The target is a plasmid stabilization protein from Verrucomicrobiota, and the sequence used here may be only one domain of it. Proteins with this name often act as the toxin half of a toxin–antitoxin pair.

Target sequence: MKLVFQREALEEYRDAAAHIAESSAQNSQLFIQRVEAAIAYVLQHPDSNIRGRHGTLRRKVHRQSHWLVYRRLPSDPETIEIIAIAHERRGEEYWEARFRPMEPPATPLK

The binder is a minibinder of 78 residues, mostly helical.

Starting binder sequence: MLSIKEFIKARISFANKIYYYLSKNKIEEAEKEHKKFKKEFLKNFDPDMDYAEVILLFHELQEEIFKIAVKALKKAKQ

Folding the sequences together gives this model.
Amino acid sequence: MKLVFQREALEEYRDAAAHIAESSAQNSQLFIQRVEAAIAYVLQHPDSNIRGRHGTLRRKVHRQSHWLVYRRLPSDPETIEIIAIAHERRGEEYWEARFRPMEPPATPLK
Amino acid sequence: MLSIKEFIKARISFANKIYYYLSKNKIEEAEKEHKKFKKEFLKNFDPDMDYAEVILLFHELQEEIFKIAVKALKKAKQ
Repeated sequence: MKLVFQREALEEYRDAAAHIAESSAQNSQLFIQRVEAAIAYVLQHPDSNIRGRHGTLRRKVHRQSHWLVYRRLPSDPETIEIIAIAHERRGEEYWEARFRPMEPPATPLK
Repeated sequence: MLSIKEFIKARISFANKIYYYLSKNKIEEAEKEHKKFKKEFLKNFDPDMDYAEVILLFHELQEEIFKIAVKALKKAKQ
């Protein structure tokens, strides 16, 4: 499995960590560790998380107010694309502008 | 070969030392531990290992946040 971040998702992650570090360097490191753990879980269990809009999935970052929003790339399903590290107070739809949907292939239902 | 879980566990150990020193406002000690961590990472990193790209990304982001944390602490002392 490969991993890529959308540019906006990476910026969002950096900004969240930097904001937390302004008041607590230790809490910022815990945030990073918990995001990394969520990503590691997704890489090992890419289909086991909550399904969302536009073929995305999401996983709660443990003890944080954030969701990891991702998809398997349609062009390369062995690549996980991080779409957002979304604060739970934001609407789920704010990250929809971060990708341009491709024409959907016929997807078999399981 | 080390798993991604084993790499994360090793990183937590170094991070705990570094951020303990930062919590005590011991910036020089934190910087020394961070330098040791960077040396250990470079010695053990293999670009052909499993999850090499993920591990490199995690290391780069941690370095960035460490610099932000040190900068914030130095500013607060002024």

Everything below, structures and binding effects alike, is computed; nothing has been measured in the laboratory.

The site on the target is mostly helical, running from Leu10 to Gln44, with a strand from Lys2 to Phe5 beside it and Met1 at its edge. Its chemistry is mixed. Small and greasy residues (Ala17, Ala18, Ala21, Ala25, Ile32, Ile39, Ala40, Leu43) offer surfaces for packing, while Arg14, Glu22, Gln26, Gln29, Gln33, Glu36 and Gln44 offer charge and polarity. The starting binder meets it with helix 1, helix 3 and a loop residue, Tyr51. Each variant is built from the parent, meaning the best design so far, and takes its place only if predicted to bind better.

The first variant carries the mutation Arg11Tyr, in helix 1. It is expected to reduce affinity, so the starting design remains the parent. In the parent, binder Arg11 forms a salt bridge with target Glu36. Tyrosine has no positive charge to offer that glutamate, which probably matters, though the model does not place the new side chain reliably.

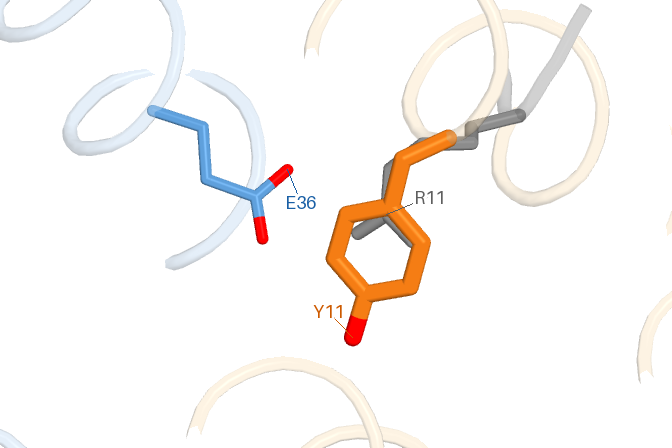
Close-up of Arg11Tyr near target Glu36, with the old side chain in gray, the new one in orange and the target residue in blue. Throughout, dashed lines are the polar contacts of just the one model drawn; the text follows the consensus of the predictions, so the two can differ.

The next variant combines two helix 3 mutations, Phe58Met and Ala72Tyr. Together they are expected to reduce affinity, and the parent stays. Phe58 packs against target Glu36 and Ile39, whereas Ala72 has no lasting contact. Methionine gives up an aromatic ring, which may weaken the packing, but neither new side chain is placed with confidence and the two effects cannot be separated.

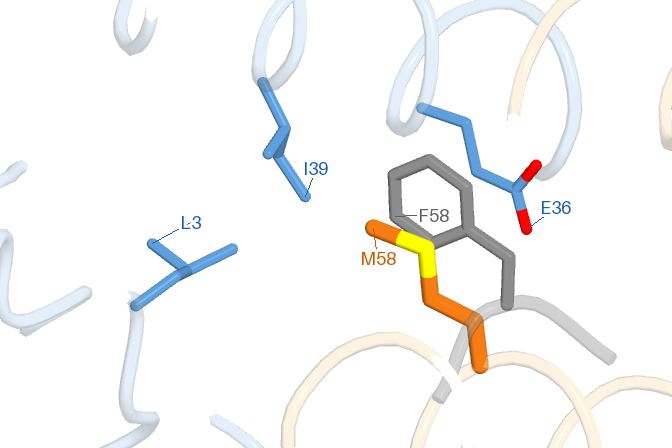
Close-up of Phe58Met, with target Leu3, Glu36 and Ile39.

Val54Ile, also in helix 3, adds a single carbon to a greasy side chain. This variant is expected to reduce affinity, leaving the parent in place. Val54 touches both Leu3 and Leu43 of the target; Ile54 keeps Leu3 and loses Leu43. The added bulk possibly fits less well here, even though the chemistry is unchanged.

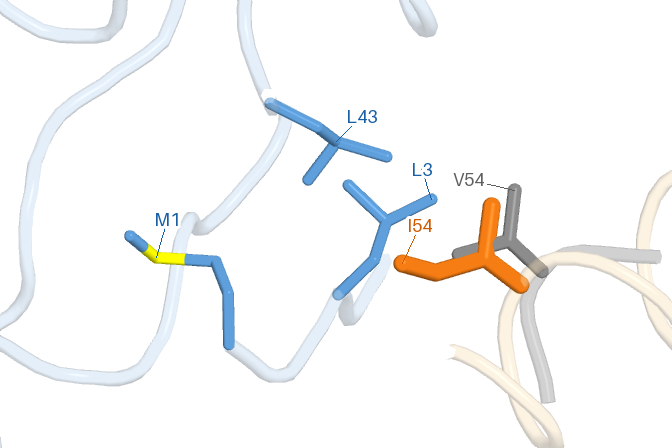
Close-up of Val54Ile, with target Met1, Leu3 and Leu43.

Tyr19Phe in helix 1 comes together with Glu64Lys in helix 3. The pair is expected to leave affinity about the same, and the parent is kept. Phe19 still packs on target Ala25 and Gln29, as Tyr19 does. Lys64 loses the salt bridge that Glu64 makes with Arg14, as expected when two positive charges face each other. The binder also shifts, trading some contacts for others, which may be why the total hardly moves.

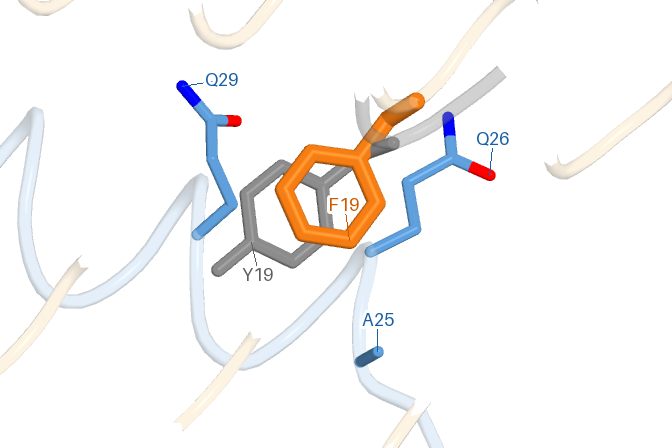
Close-up of Tyr19Phe, with target Ala25, Gln26 and Gln29.

Another pair joins Tyr19Arg in helix 1 to Tyr51Asn in the loop. It is expected to enhance affinity greatly, and this variant becomes the parent. Arg19 now lies against Gln26, Gln29 and Leu30 of the target, where Tyr19 had Ala25 and Gln29. Tyr51 had packed on Leu43; Asn51 instead hydrogen-bonds to the backbone of Met1 and Leu3 and touches Lys2. Polar side chains plausibly suit these polar surroundings, but the whole binder shifts too, and the gain cannot be divided between the two mutations.

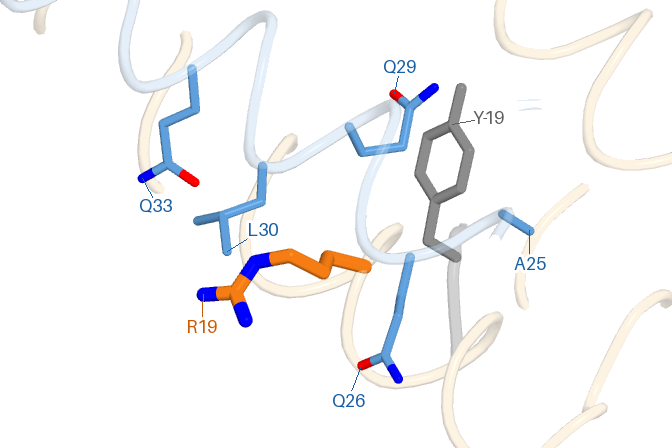
Close-up of Tyr19Arg, with target Ala25, Gln26, Gln29, Leu30 and Gln33.

From this new parent, Leu22Lys in helix 1 is paired with Ile68Thr in helix 3. The combination is expected to reduce affinity greatly, so the parent holds. Leu22 packs on target Ala25 and Gln29, and Ile68 on Ala18 and Ala21. Lys22 reaches only Gln26, and Thr68 has no steady contact. Losing greasy surface next to the target's alanines is a likely cause, with the share of each mutation unknown.

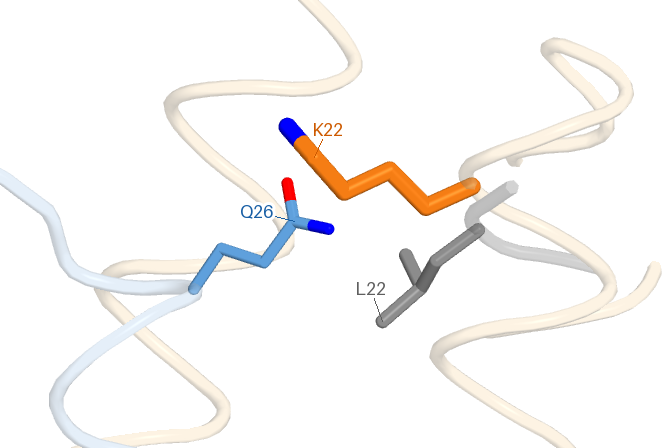
Close-up of Leu22Lys near target Gln26, with the old binder laid onto the new pose.

Leu57Tyr, in helix 3, swaps a greasy side chain for a larger aromatic one with a hydroxyl. It is expected to leave affinity essentially unchanged, and the parent is retained. Leu57 packs on target Leu10; Tyr57 does the same and adds a hydrogen bond to that residue's backbone. Elsewhere, binder Leu61 loses its contact with Ile32, which may offset the gain.

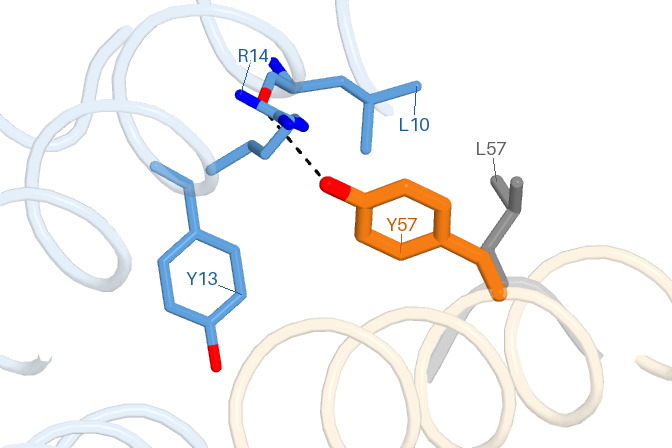
Close-up of Leu57Tyr, with target Leu10, Tyr13 and Arg14.

Ile4Arg places a charge near the start of helix 1. This variant is expected to reduce affinity, and the parent is unchanged. Ile4 sits against target Leu3 and Leu43, two greasy residues, while Arg4 finds no steady partner. A charged side chain probably has little to gain beside leucines.

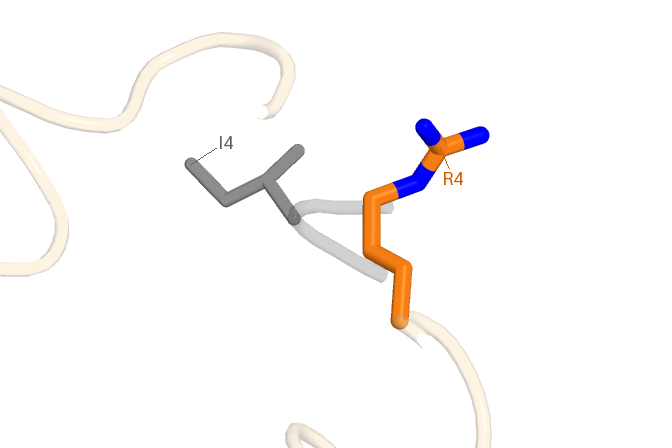
Close-up of Ile4Arg, with the old binder laid onto the new pose and no target residue near enough to be drawn.

In helix 3, Leu61Glu is made along with Phe66Tyr. Affinity is expected to fall greatly, and the parent stays. Leu61 packs on target Tyr13, Arg14 and Ile32. Glu61 gains a salt bridge with Arg14 and keeps Ile32, but loses Tyr13. Phe66 only grazes Gln29, and Tyr66 does not hold even that. The new salt bridge evidently does not make up for what the pair costs, perhaps because a charge replaces greasy surface.

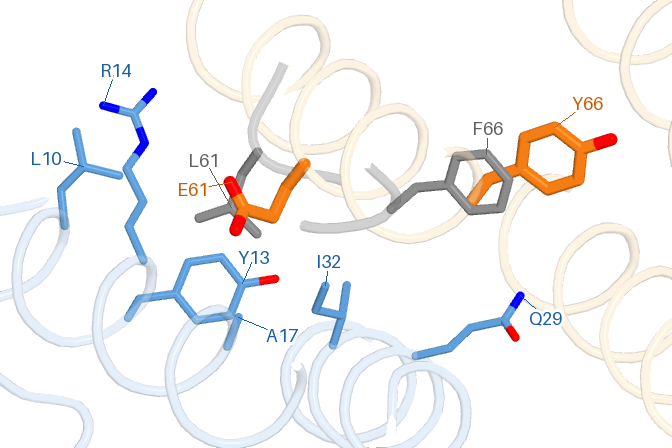
Close-up of Leu61Glu and Phe66Tyr, with target Leu10, Tyr13, Arg14, Ala17, Gln29 and Ile32.

Two neighbors in helix 1 change together in Arg11Leu and Ile12Ala. They are expected to reduce affinity greatly, and the parent remains. Arg11 holds its salt bridge with target Glu36, and Ile12 lightly touches Gln33. Leucine cannot pair with a glutamate's charge, a probable part of the loss, but the model gives no reliable placement for either replacement.

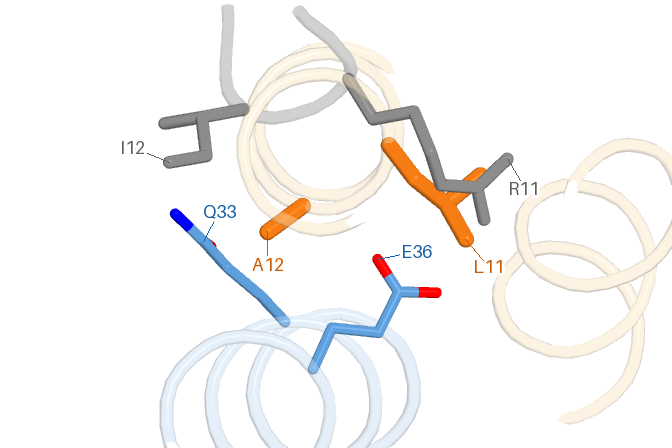
Close-up of Arg11Leu and Ile12Ala, with target Gln33 and Glu36 and the variant laid onto the earlier design's pose.

Leu73Phe enlarges a greasy residue in helix 3. It is expected to reduce affinity greatly, so the parent is kept. Leu73 packs on target Ala25, but Phe73 makes no steady contact, and binder Leu22 loses Ala25 as well. The ring may simply be too bulky for this spot.

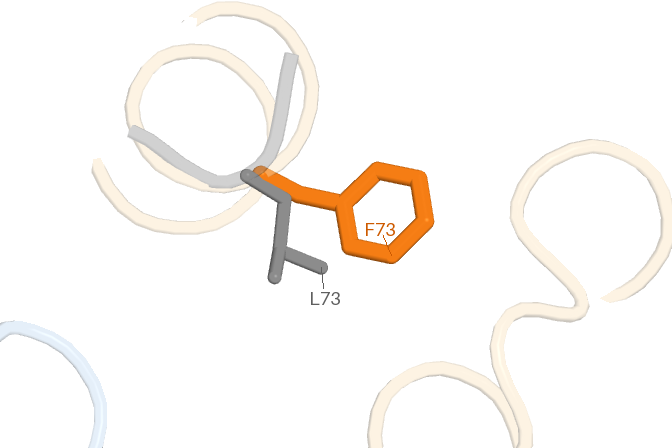
Close-up of Leu73Phe, with the old binder laid onto the new pose and no target residue near enough to be drawn.

Gln62Asn shortens a polar side chain in helix 3 by one carbon. The variant is expected to reduce affinity, and the parent stands. Gln62 hydrogen-bonds to target Gln29, whereas Asn62 bonds to Glu36 instead. The shorter reach might explain the change of partner; why the new bond should be worth less, the contacts do not show.

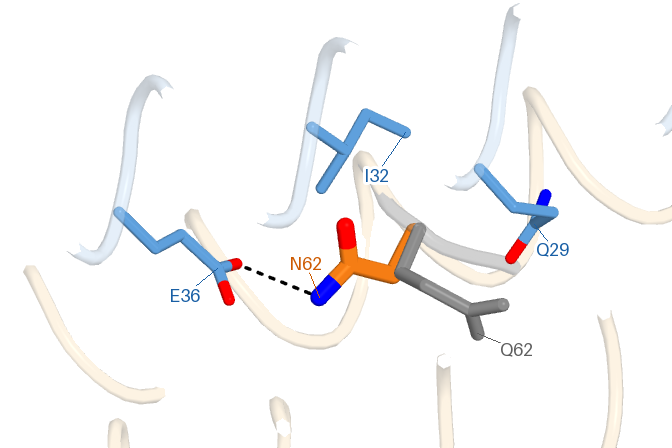
Close-up of Gln62Asn, with target Gln29, Ile32 and Glu36.

Helix 1 next receives Lys5Glu and Arg19Tyr. Together they are expected to reduce affinity greatly, leaving the parent as it was. Lys5 packs on target Gln44, while Glu5 moves to Leu43, a poor partner for a charge. Arg19 packs on Gln26, Gln29 and Leu30, and Tyr19 only skims Gln26 and Leu30. Either mutation could be responsible.

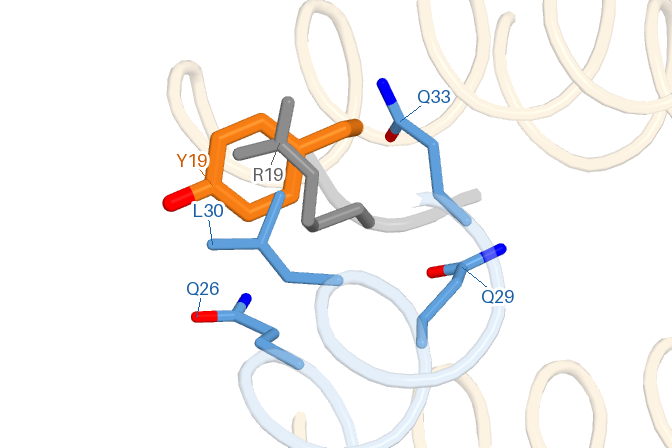
Close-up of Arg19Tyr, with target Gln26, Gln29, Leu30 and Gln33.

Ala72Leu puts a larger greasy side chain in helix 3. It is expected to reduce affinity greatly, and the parent persists. Ala72 packs on target Glu22; Leu72 leaves it and makes only faint contact with Ala21 and Ala25. Binder Leu22, Ser23 and Gln62 also lose their contacts, which suggests that the extra bulk disturbs the fit.

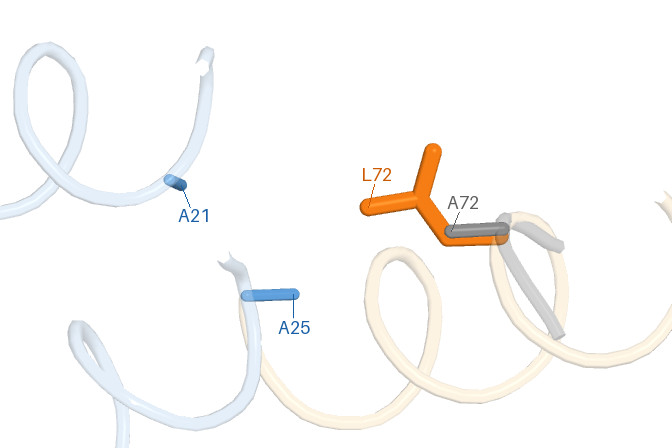
Close-up of Ala72Leu, with target Ala21 and Ala25 and the old binder laid onto the new pose.

Ile12Tyr and Arg19Trp bring two aromatic rings into helix 1. The pair is expected to reduce affinity greatly, and the parent is not replaced. Locally, little seems wrong: Tyr12 packs on target Gln33, and Trp19 on Ala25, Gln26 and Gln29. Yet Asn16, Leu22 and Ser23 of the binder lose contacts, so the large rings may be accommodated at their neighbors' expense.

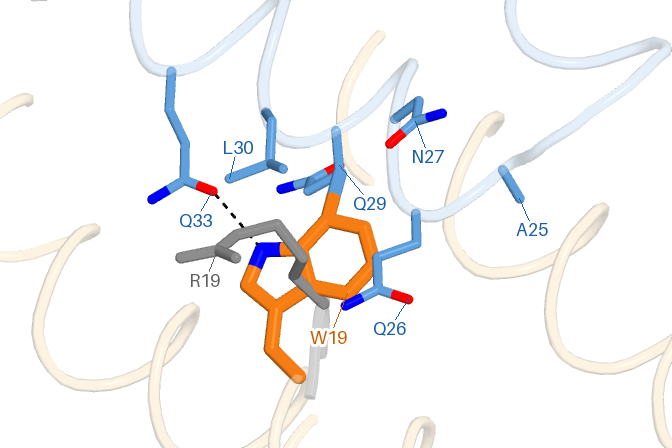
Close-up of Arg19Trp, with target Ala25, Gln26, Asn27, Gln29, Leu30 and Gln33.

Lys5Val replaces a long charged side chain in helix 1 with a compact greasy one. It is expected to enhance affinity, and the variant becomes the parent. Lys5 packs only on target Gln44; Val5 keeps that contact and adds Ala40 and Leu43. A greasy side chain likely suits this greasy pair better than a charged one.

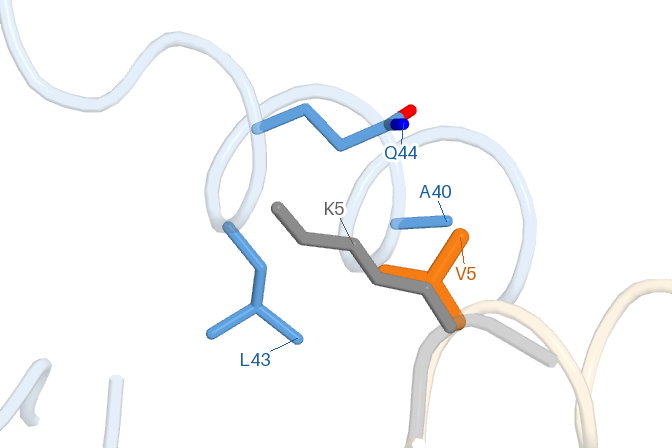
Close-up of Lys5Val, with target Ala40, Leu43 and Gln44.

This last parent is the best design overall. It differs from the starting binder by Lys5Val, Tyr19Arg and Tyr51Asn, and is predicted to bind far better.

Final binder sequence: MLSIVEFIKARISFANKIRYYLSKNKIEEAEKEHKKFKKEFLKNFDPDMDNAEVILLFHELQEEIFKIAVKALKKAKQ

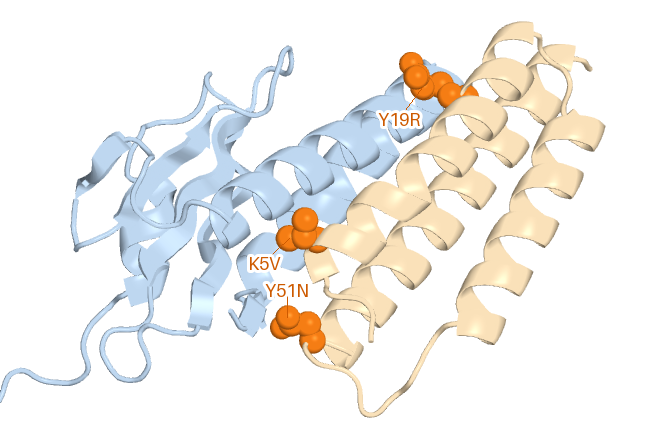
The whole final complex, with the target in pale blue, the binder in pale orange and the side chains that differ from the start as orange spheres.

What does this target want from a binder? At the start of helix 1, the predictions favor greasy side chains: isoleucine at position 4 and valine at position 5, against Leu3, Ala40 and Leu43. Position 11 favors arginine, facing Glu36; tyrosine alone is predicted to be worse, as is leucine in a pair. Arginine at 19 and asparagine at 51 look favorable together, with their separate shares unresolved.

Helix 3 favors well-sized greasy residues: valine at 54, leucine at 73, and either leucine or tyrosine at 57. Phe58, Leu61 and Ile68 also appear worth keeping, as does Leu22 in helix 1, though each was tested only alongside another mutation. Position 72 favors alanine, and position 62 favors glutamine over asparagine. Glu64 pairs with Arg14, but its value is uncertain, since losing that salt bridge in a double mutation cost nothing overall.

The predictions advise against placing charge beside the target's leucines, adding bulk where the fit is already close, and assuming that a new hydrogen bond or salt bridge will repay lost packing.